# Minibinder variants against a Fusobacteriaceae putative Se/S carrier protein

The target was the putative Se/S carrier protein-like domain-containing protein from Fusobacteriaceae.

Target sequence (possibly one domain of the protein): MIKEETFLLLAADSTHLIIKSEKLLKENEIECRIIPLPSEVKATCGLSIRLELEYKERADEILKSNGIELEKYSVIKKGLKKHIEKIN

Starting binder: DPLTEKEAEERRTKDDIALFAKLRAELKKAGSKKEMIRIYLDIARDMKKEIKEGYYSKFAVEDLADILLANGVSEKDLEAAMLAVLNQ

The predicted pose of the binder on its target:
């Protein structure tokens, strides 16, 4: 069966920034997890944060108030295939 | 002194990150896509036992699969390998 998921992906070139951001979001009760950076986003070996789209606005506020800016993407995953779109 | 759920989750996040890096390093040494799948199966099977003991995220097996996709393993072959690990 083909499983379909939609989620928010937060990305940056710095793995330290991703790790810091995931901790900050979890400290503010945002459910999220670190995942490998998808090759569709960047060809480098990196990290990213996955969270539900419903948390986007609150995550933006938490990160902004701490001086953190991450690239944001909407992901639609059908099985192992990903459709990724950069968003604001 | 047992870990709080939050401390256990932070430890799992660190362990997941290390596992992503380990898999990436081992895949660079692989001589074929078939060998990459064997490396994934070995790591994912060991990790599945440790997930039960709380050392890794319950999603880590699926997250590792994305690393194989980035290394050119076909979706079909990877899907079969993932199901074998998840259903054992």
């Amino acid at each position: 069966m083909i499983k379909e998921e939609t989620f928010l992906l937060l990305a940056a070139d710095s793995t330290h920034l991703i790790i810091k951001s995931e901790k900050l979001l979890k400290e503010n009760e945002i459910e999220c997890r670190i995942i490998p950076l998808p090759s569709e986003v960047k060809a480098t070996c990196g990290l990213s944060i996955r969270l539900e789209l419903e948390y986007k606005e609150r995550a933006d506020e938490i990160l902004k108030s701490n001086g953190i800016e991450l690239e944001k993407y909407s992901v639609i995953k059908k099985g192992l295939k990903k459709h990724i779109e950069k968003i604001n | 002194d047992p870990l709080t759920e939050k401390e256990a989750e932070e430890r799992r996040t660190k362990d997941d990150i290390a596992l992503f890096a380990k898999l990436r390093a081992e895949l660079k040494k692989a001589g074929s896509k078939k060998e990459m799948i064997r490396i994934y199966l070995d790591i994912a099977r060991d990790m599945k036992k440790e997930i039960k003991e709380g050392y890794y995220s319950k999603f880590a097996v699926e997250d590792l699969a994305d690393i194989l996709l980035a290394n050119g393993v076909s979706e079909k072959d990877l899907e079969a390998a993932m199901l074998a690990v998840l259903n054992q």

Every structure and every effect on binding described here was predicted by computation, not measured.

## 1. I67W and M82W

The first variant carried I67W in helix 3 and M82W in helix 4, and its predicted binding was far weaker than that of the starting design, which remained the incumbent. Binder Ile67 had rested against target Pro36, and Met82 against target Leu80. No reliable binding arrangement emerged with the tryptophans, so crowding by one or both large rings was only a possible explanation.

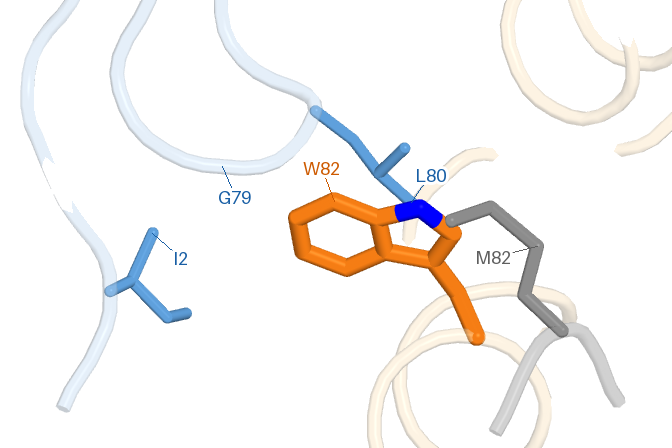
M82W near target Ile2, Gly79 and Leu80, with the old side chain in gray, the new one in orange and target residues in blue. Here and below, any dashes link polar atoms that lie close in one sampled model; the discussion ignores those that don't recur across predictions.

## 2. R24Q and M82A

R24Q in helix 1, combined with M82A, was expected to reduce affinity. Glutamine still lay against target Cys45 but lacked the longer arginine's hydrogen bond to the backbone of target Gly46. Alanine no longer reached target Leu80, which also lost contact with binder Leu69. Either mutation could have been responsible, and neither was kept.

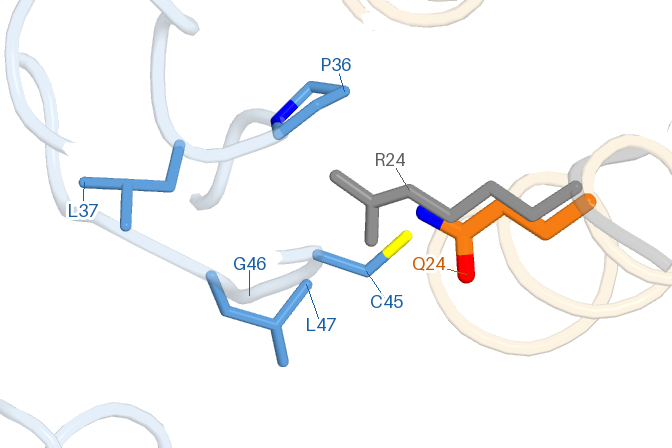
R24Q with target Pro36, Leu37, Cys45, Gly46 and Leu47.

## 3. E9D and T13W

Two helix 1 mutations, E9D and T13W, were predicted to destabilize the complex greatly. Binder Asp9 preserved the salt bridge to target Lys26. Binder Thr13 had hydrogen-bonded to target Glu22 and touched Ile34, whereas tryptophan leaned on target Ile19 and Glu22 without that bond. This made the tryptophan the likelier cause, although it was not tested alone. The incumbent stayed.

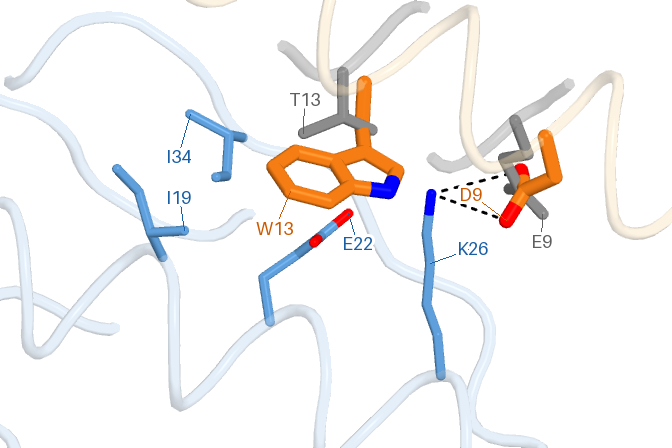
T13W and E9D beside target Ile19, Glu22, Lys26 and Ile34.

## 4. T13Q and R24N

With T13Q and R24N, predicted binding was weaker. Binder Gln13 kept the hydrogen bond to target Glu22 and added one to the backbone of target Ile34. However, binder Asn24 missed the backbone of target Gly46, just as glutamine had, and binder Ile17 parted from target Leu47. The additions apparently did not offset the losses, and the variant was dropped.

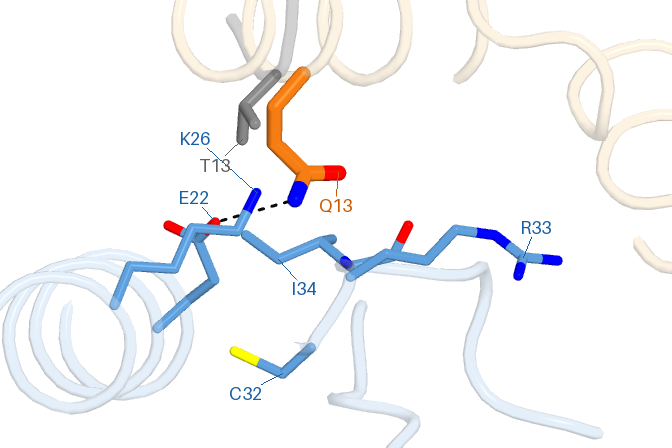
T13Q among target Glu22, Lys26, Cys32, Arg33 and Ile34.

## 5. E9S and F20W

Pairing E9S with F20W in helix 1 was expected to reduce affinity. Serine replaced the salt bridge to target Lys26 with a hydrogen bond. Tryptophan covered target Ile34, Ile35 and Pro36, as phenylalanine had, and also reached Leu47. Meanwhile, binder Ile17 lost target Ile34 and binder Arg24 lost its backbone hydrogen bond, suggesting that the larger ring disturbed its neighbours. Both mutations were discarded.

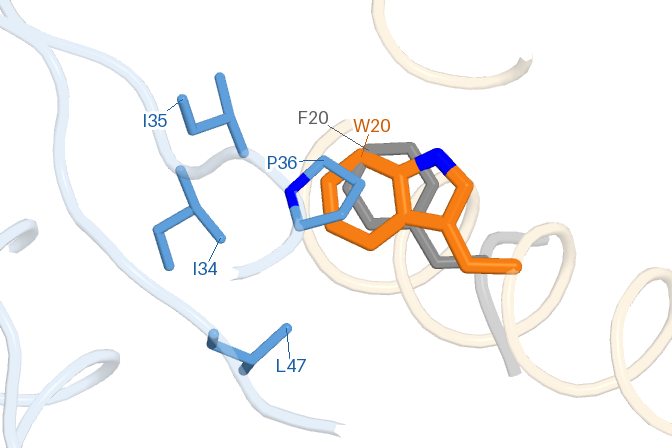
F20W against target Ile34, Ile35, Pro36 and Leu47.

## 6. E10Y and A70T

E10Y in helix 1 and A70T in helix 3 were predicted to destabilize the complex and were not retained. Before and after mutation, both positions only grazed the target, near its Lys23 and Ser39 respectively. The cost may have been indirect: binder Glu9 lost its salt bridge to target Lys26, and binder Leu69 left target Leu80, although binder Glu79 gained contact there.

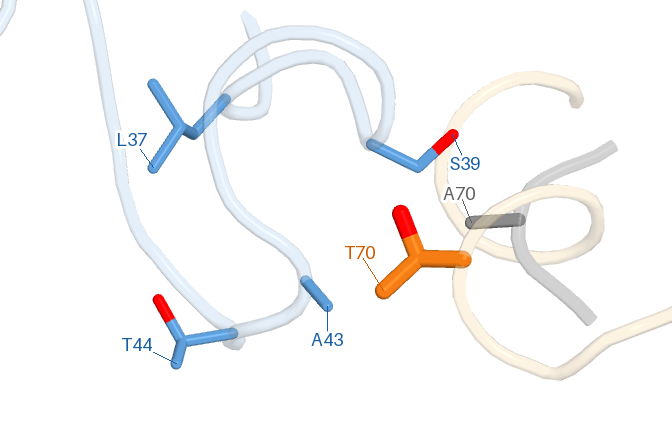
A70T near target Leu37, Ser39, Ala43 and Thr44.

## 7. D66A and E75S

After D66A in helix 3 and E75S in helix 4, predicted binding was much weaker, so the incumbent held. Binder Asp66 had formed a salt bridge with target Lys82, while binder Glu75 had paired with target Lys81 and lain against Leu80. The small neutral replacements lost both bridges. Charge pairing with these adjacent lysines appeared important, though the share of each bridge was unresolved.

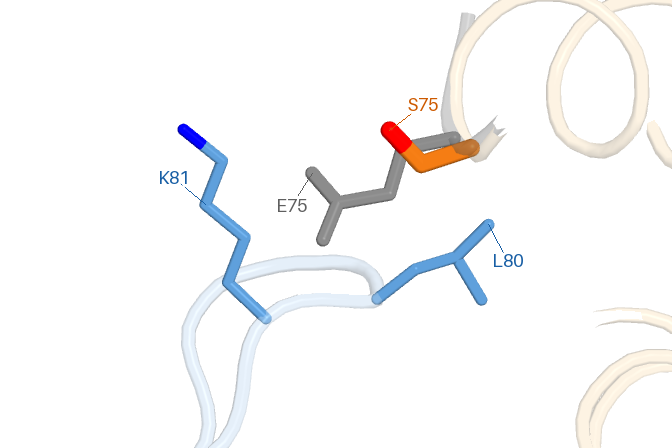
E75S beside target Leu80 and Lys81.

## 8. T13Q and E75M

The combination of T13Q and E75M was expected to reduce affinity and was set aside. Binder Gln13 again bonded to the backbone of target Ile34, but this time lost the hydrogen bond to target Glu22. Methionine maintained packing with target Leu80 and Lys81 but, being uncharged, could not form the salt bridge. Packing alone may have been a poor substitute for these polar interactions.

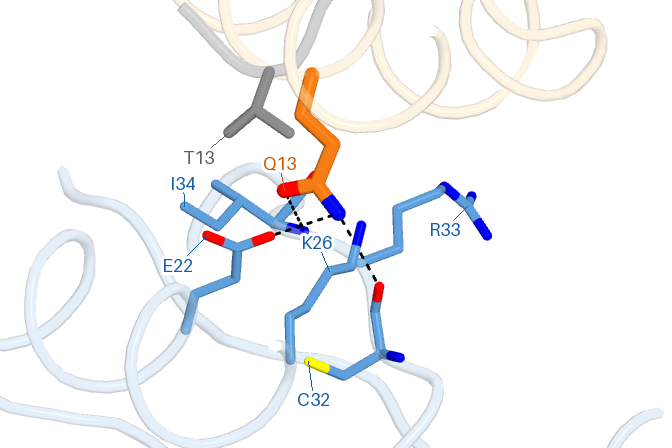
T13Q with target Glu22, Lys26, Cys32, Arg33 and Ile34.

## 9. F20I and S57W

F20I and the loop mutation S57W left predicted binding about the same. Isoleucine held target Ile35 and Pro36 and exchanged Ile34 for Leu47, suggesting that this hydrophobic patch did not require an aromatic partner. Binder Trp57 made no lasting contact, and binder Phe59 lost its contact with target Arg33. The starting design remained the incumbent.

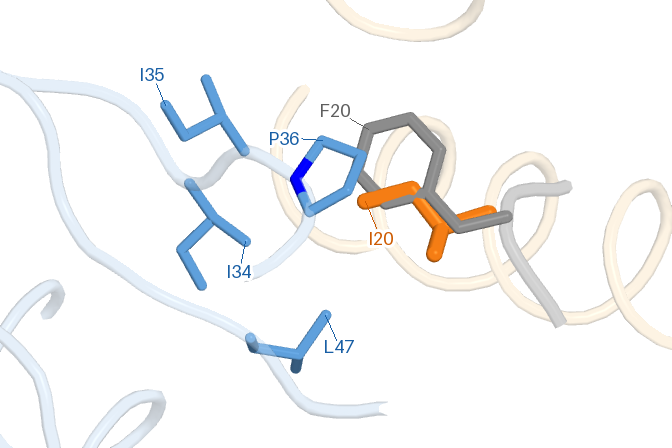
F20I against target Ile34, Ile35, Pro36 and Leu47.

## 10. L64A and L78A

L64A in helix 3 and L78A in helix 4 were expected to enhance affinity greatly, and this variant became the incumbent. Position 64 had no stable target contact in either form, and alanine at 78 gave up most of leucine's contact with target Leu80. Binder Ala65 and Glu79, however, now met Leu80. Removing bulk may have let the two helices settle differently around that target side chain, but neither mutation could be credited alone.

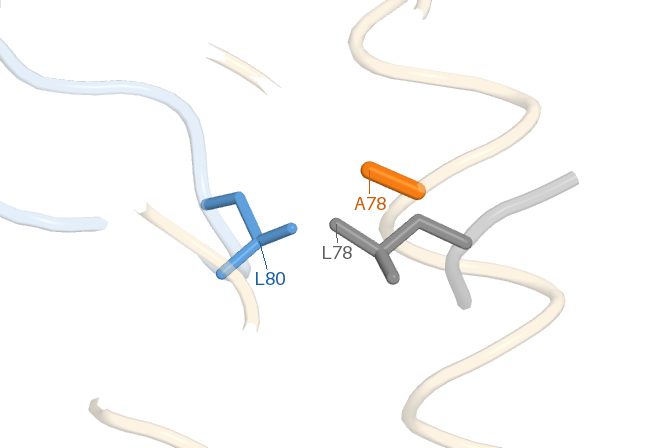
L78A next to target Leu80.

## 11. A65L and I67M

Added to the new incumbent, A65L and I67M in helix 3 were predicted to destabilize the complex. Each kept its target partner, Leu80 and Pro36 respectively, but binder Leu69, Glu79 and Met82 all lost Leu80. A larger residue at 65 plausibly held that target leucine away from its other partners, though methionine could also have contributed. The pair was rejected.

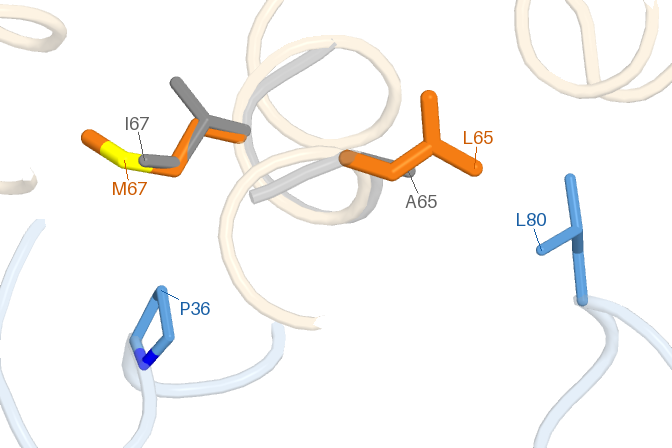
A65L and I67M with target Pro36 and Leu80.

## 12. R24N and D63F

R24N together with D63F in helix 3 gave far weaker predicted binding, leaving the incumbent in place. Asparagine again failed to bond to target Gly46. Phenylalanine touched target Phe7, Ile35, Pro36, Arg50 and Lys77 but gave up aspartate's salt bridge to target Arg33. Although binder Asp16 picked up that arginine, neither this bridge nor the wider packing seemed to compensate.

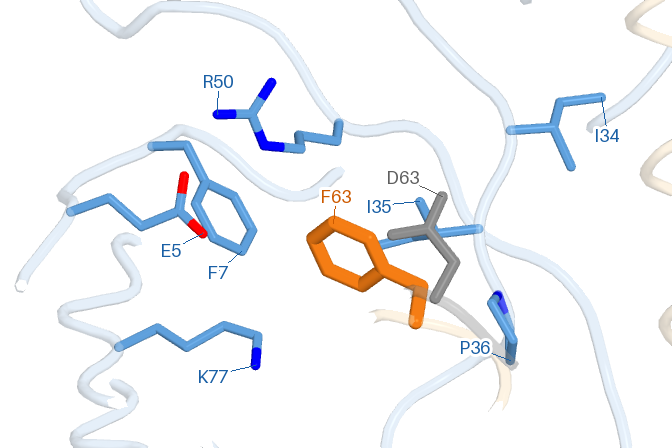
D63F among target Glu5, Phe7, Ile34, Ile35, Pro36, Arg50 and Lys77.

## 13. E9L and T13G

E9L and T13G were expected to reduce affinity and were not carried forward. Leucine lost both the packing and the salt bridge with target Lys26. Binder Thr13 only brushed the target in this incumbent, so glycine removed little direct contact, though its flexibility may have loosened helix 1.

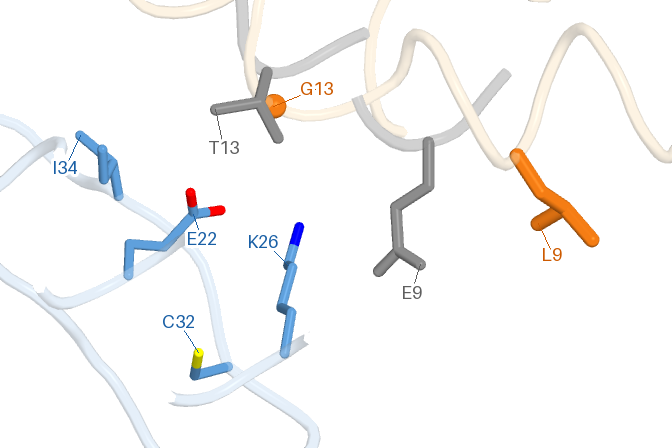
E9L and T13G near target Glu22, Lys26, Cys32 and Ile34.

## 14. D1G and M47V

With D1G at the binder's N-terminus and M47V in helix 2, predicted binding was stronger, and the variant became the incumbent. Neither position made a persistent target contact before or after, so the contacts did not explain the gain. An effect on the binder's own fold or charge was possible.

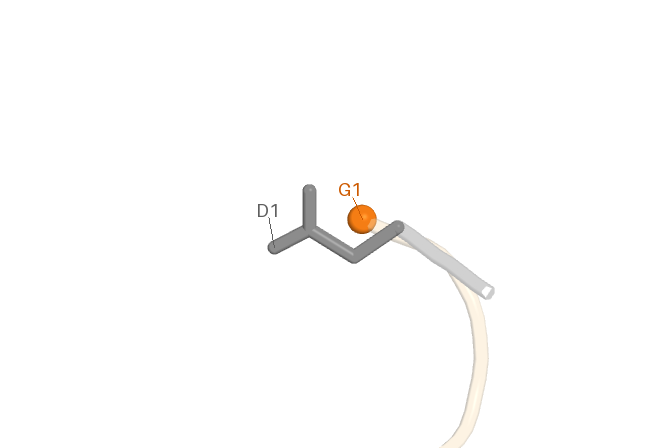
D1G, with no target residue near enough to be drawn.

## 15. F59D and A80K

F59D in helix 3 and A80K in helix 4 had essentially no effect on expected affinity, and the incumbent was retained. Aspartate kept contact with target Arg33 and added a salt bridge, while binder Lys80 stayed off the interface. Binder Glu62 paired with target Lys77 but also approached the like charge of target Glu5, so attraction and repulsion may have cancelled.

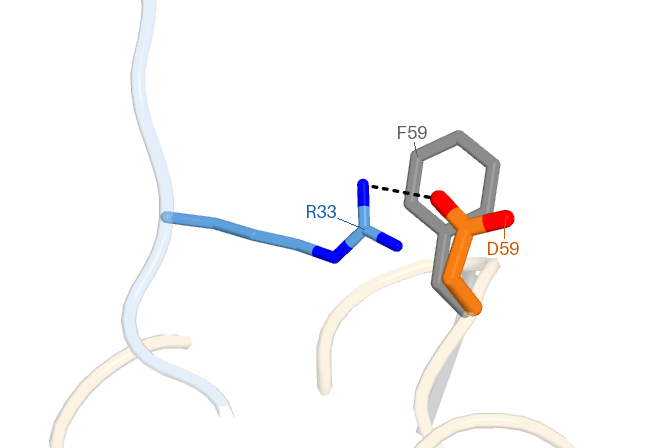
F59D beside target Arg33.

## 16. Y55N and F59S

The loop mutation Y55N, paired with F59S, left predicted binding roughly unchanged and was not adopted. Neither residue at 55 engaged the target. Serine replaced the ring's packing against target Arg33 with a hydrogen bond, again suggesting that binder position 59 tolerated quite different chemistry.

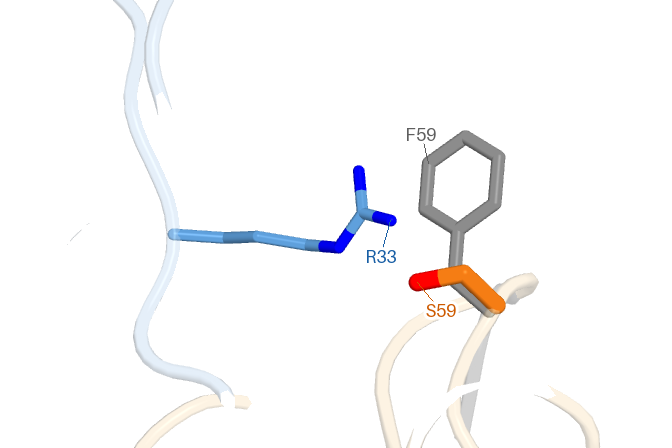
F59S beside target Arg33.

## The final design

The best design overall was variant 14, carrying D1G, M47V, L64A and L78A. Its predicted binding was far stronger than that of the starting design, and its interface was modelled with confidence.

Final binder: GPLTEKEAEERRTKDDIALFAKLRAELKKAGSKKEMIRIYLDIARDVKKEIKEGYYSKFAVEDAADILLANGVSEKDAEAAMLAVLNQ

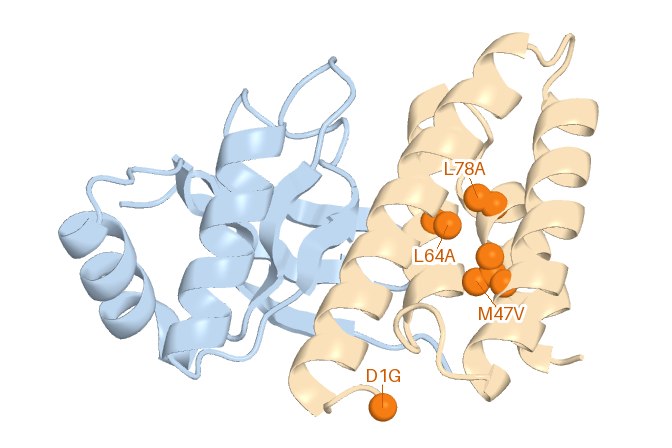
The whole final complex, with the target in pale blue, the binder in pale orange and side chains that differ from the start as orange spheres.

## What this target wanted from a binder

The predictions favored acidic binder residues facing the target's basic ones: Glu9 with target Lys26, Asp63 with Arg33, and Asp66 with Lys82. Binder Glu75 lay against target Lys81, although their salt bridge was absent from the final model. Arginine at binder position 24 reached the backbone of target Gly46, which the shorter amides did not.

Hydrophobic side chains were favored at two patches. At one, binder Ile17 met target Ile19, Ile34 and Leu47, binder Phe20 covered Ile35 and Pro36, and binder Ile67 also met Pro36. At the other, binder Ala65, Leu69 and Met82, joined by Glu79, surrounded target Leu80, an arrangement that appeared with alanines at 64 and 78. Position 20 tolerated isoleucine, and position 59 accepted aspartate or serine.

Because mutations came in pairs, individual effects remained inferences. Within that limit, the predictions argued against removing the acidic partners, shortening Arg24, replacing Thr13 with tryptophan, glutamine or glycine, and adding bulk at binder positions 20, 65, 67 or 82. Extra contacts from a larger side chain generally did not make up for interactions lost elsewhere.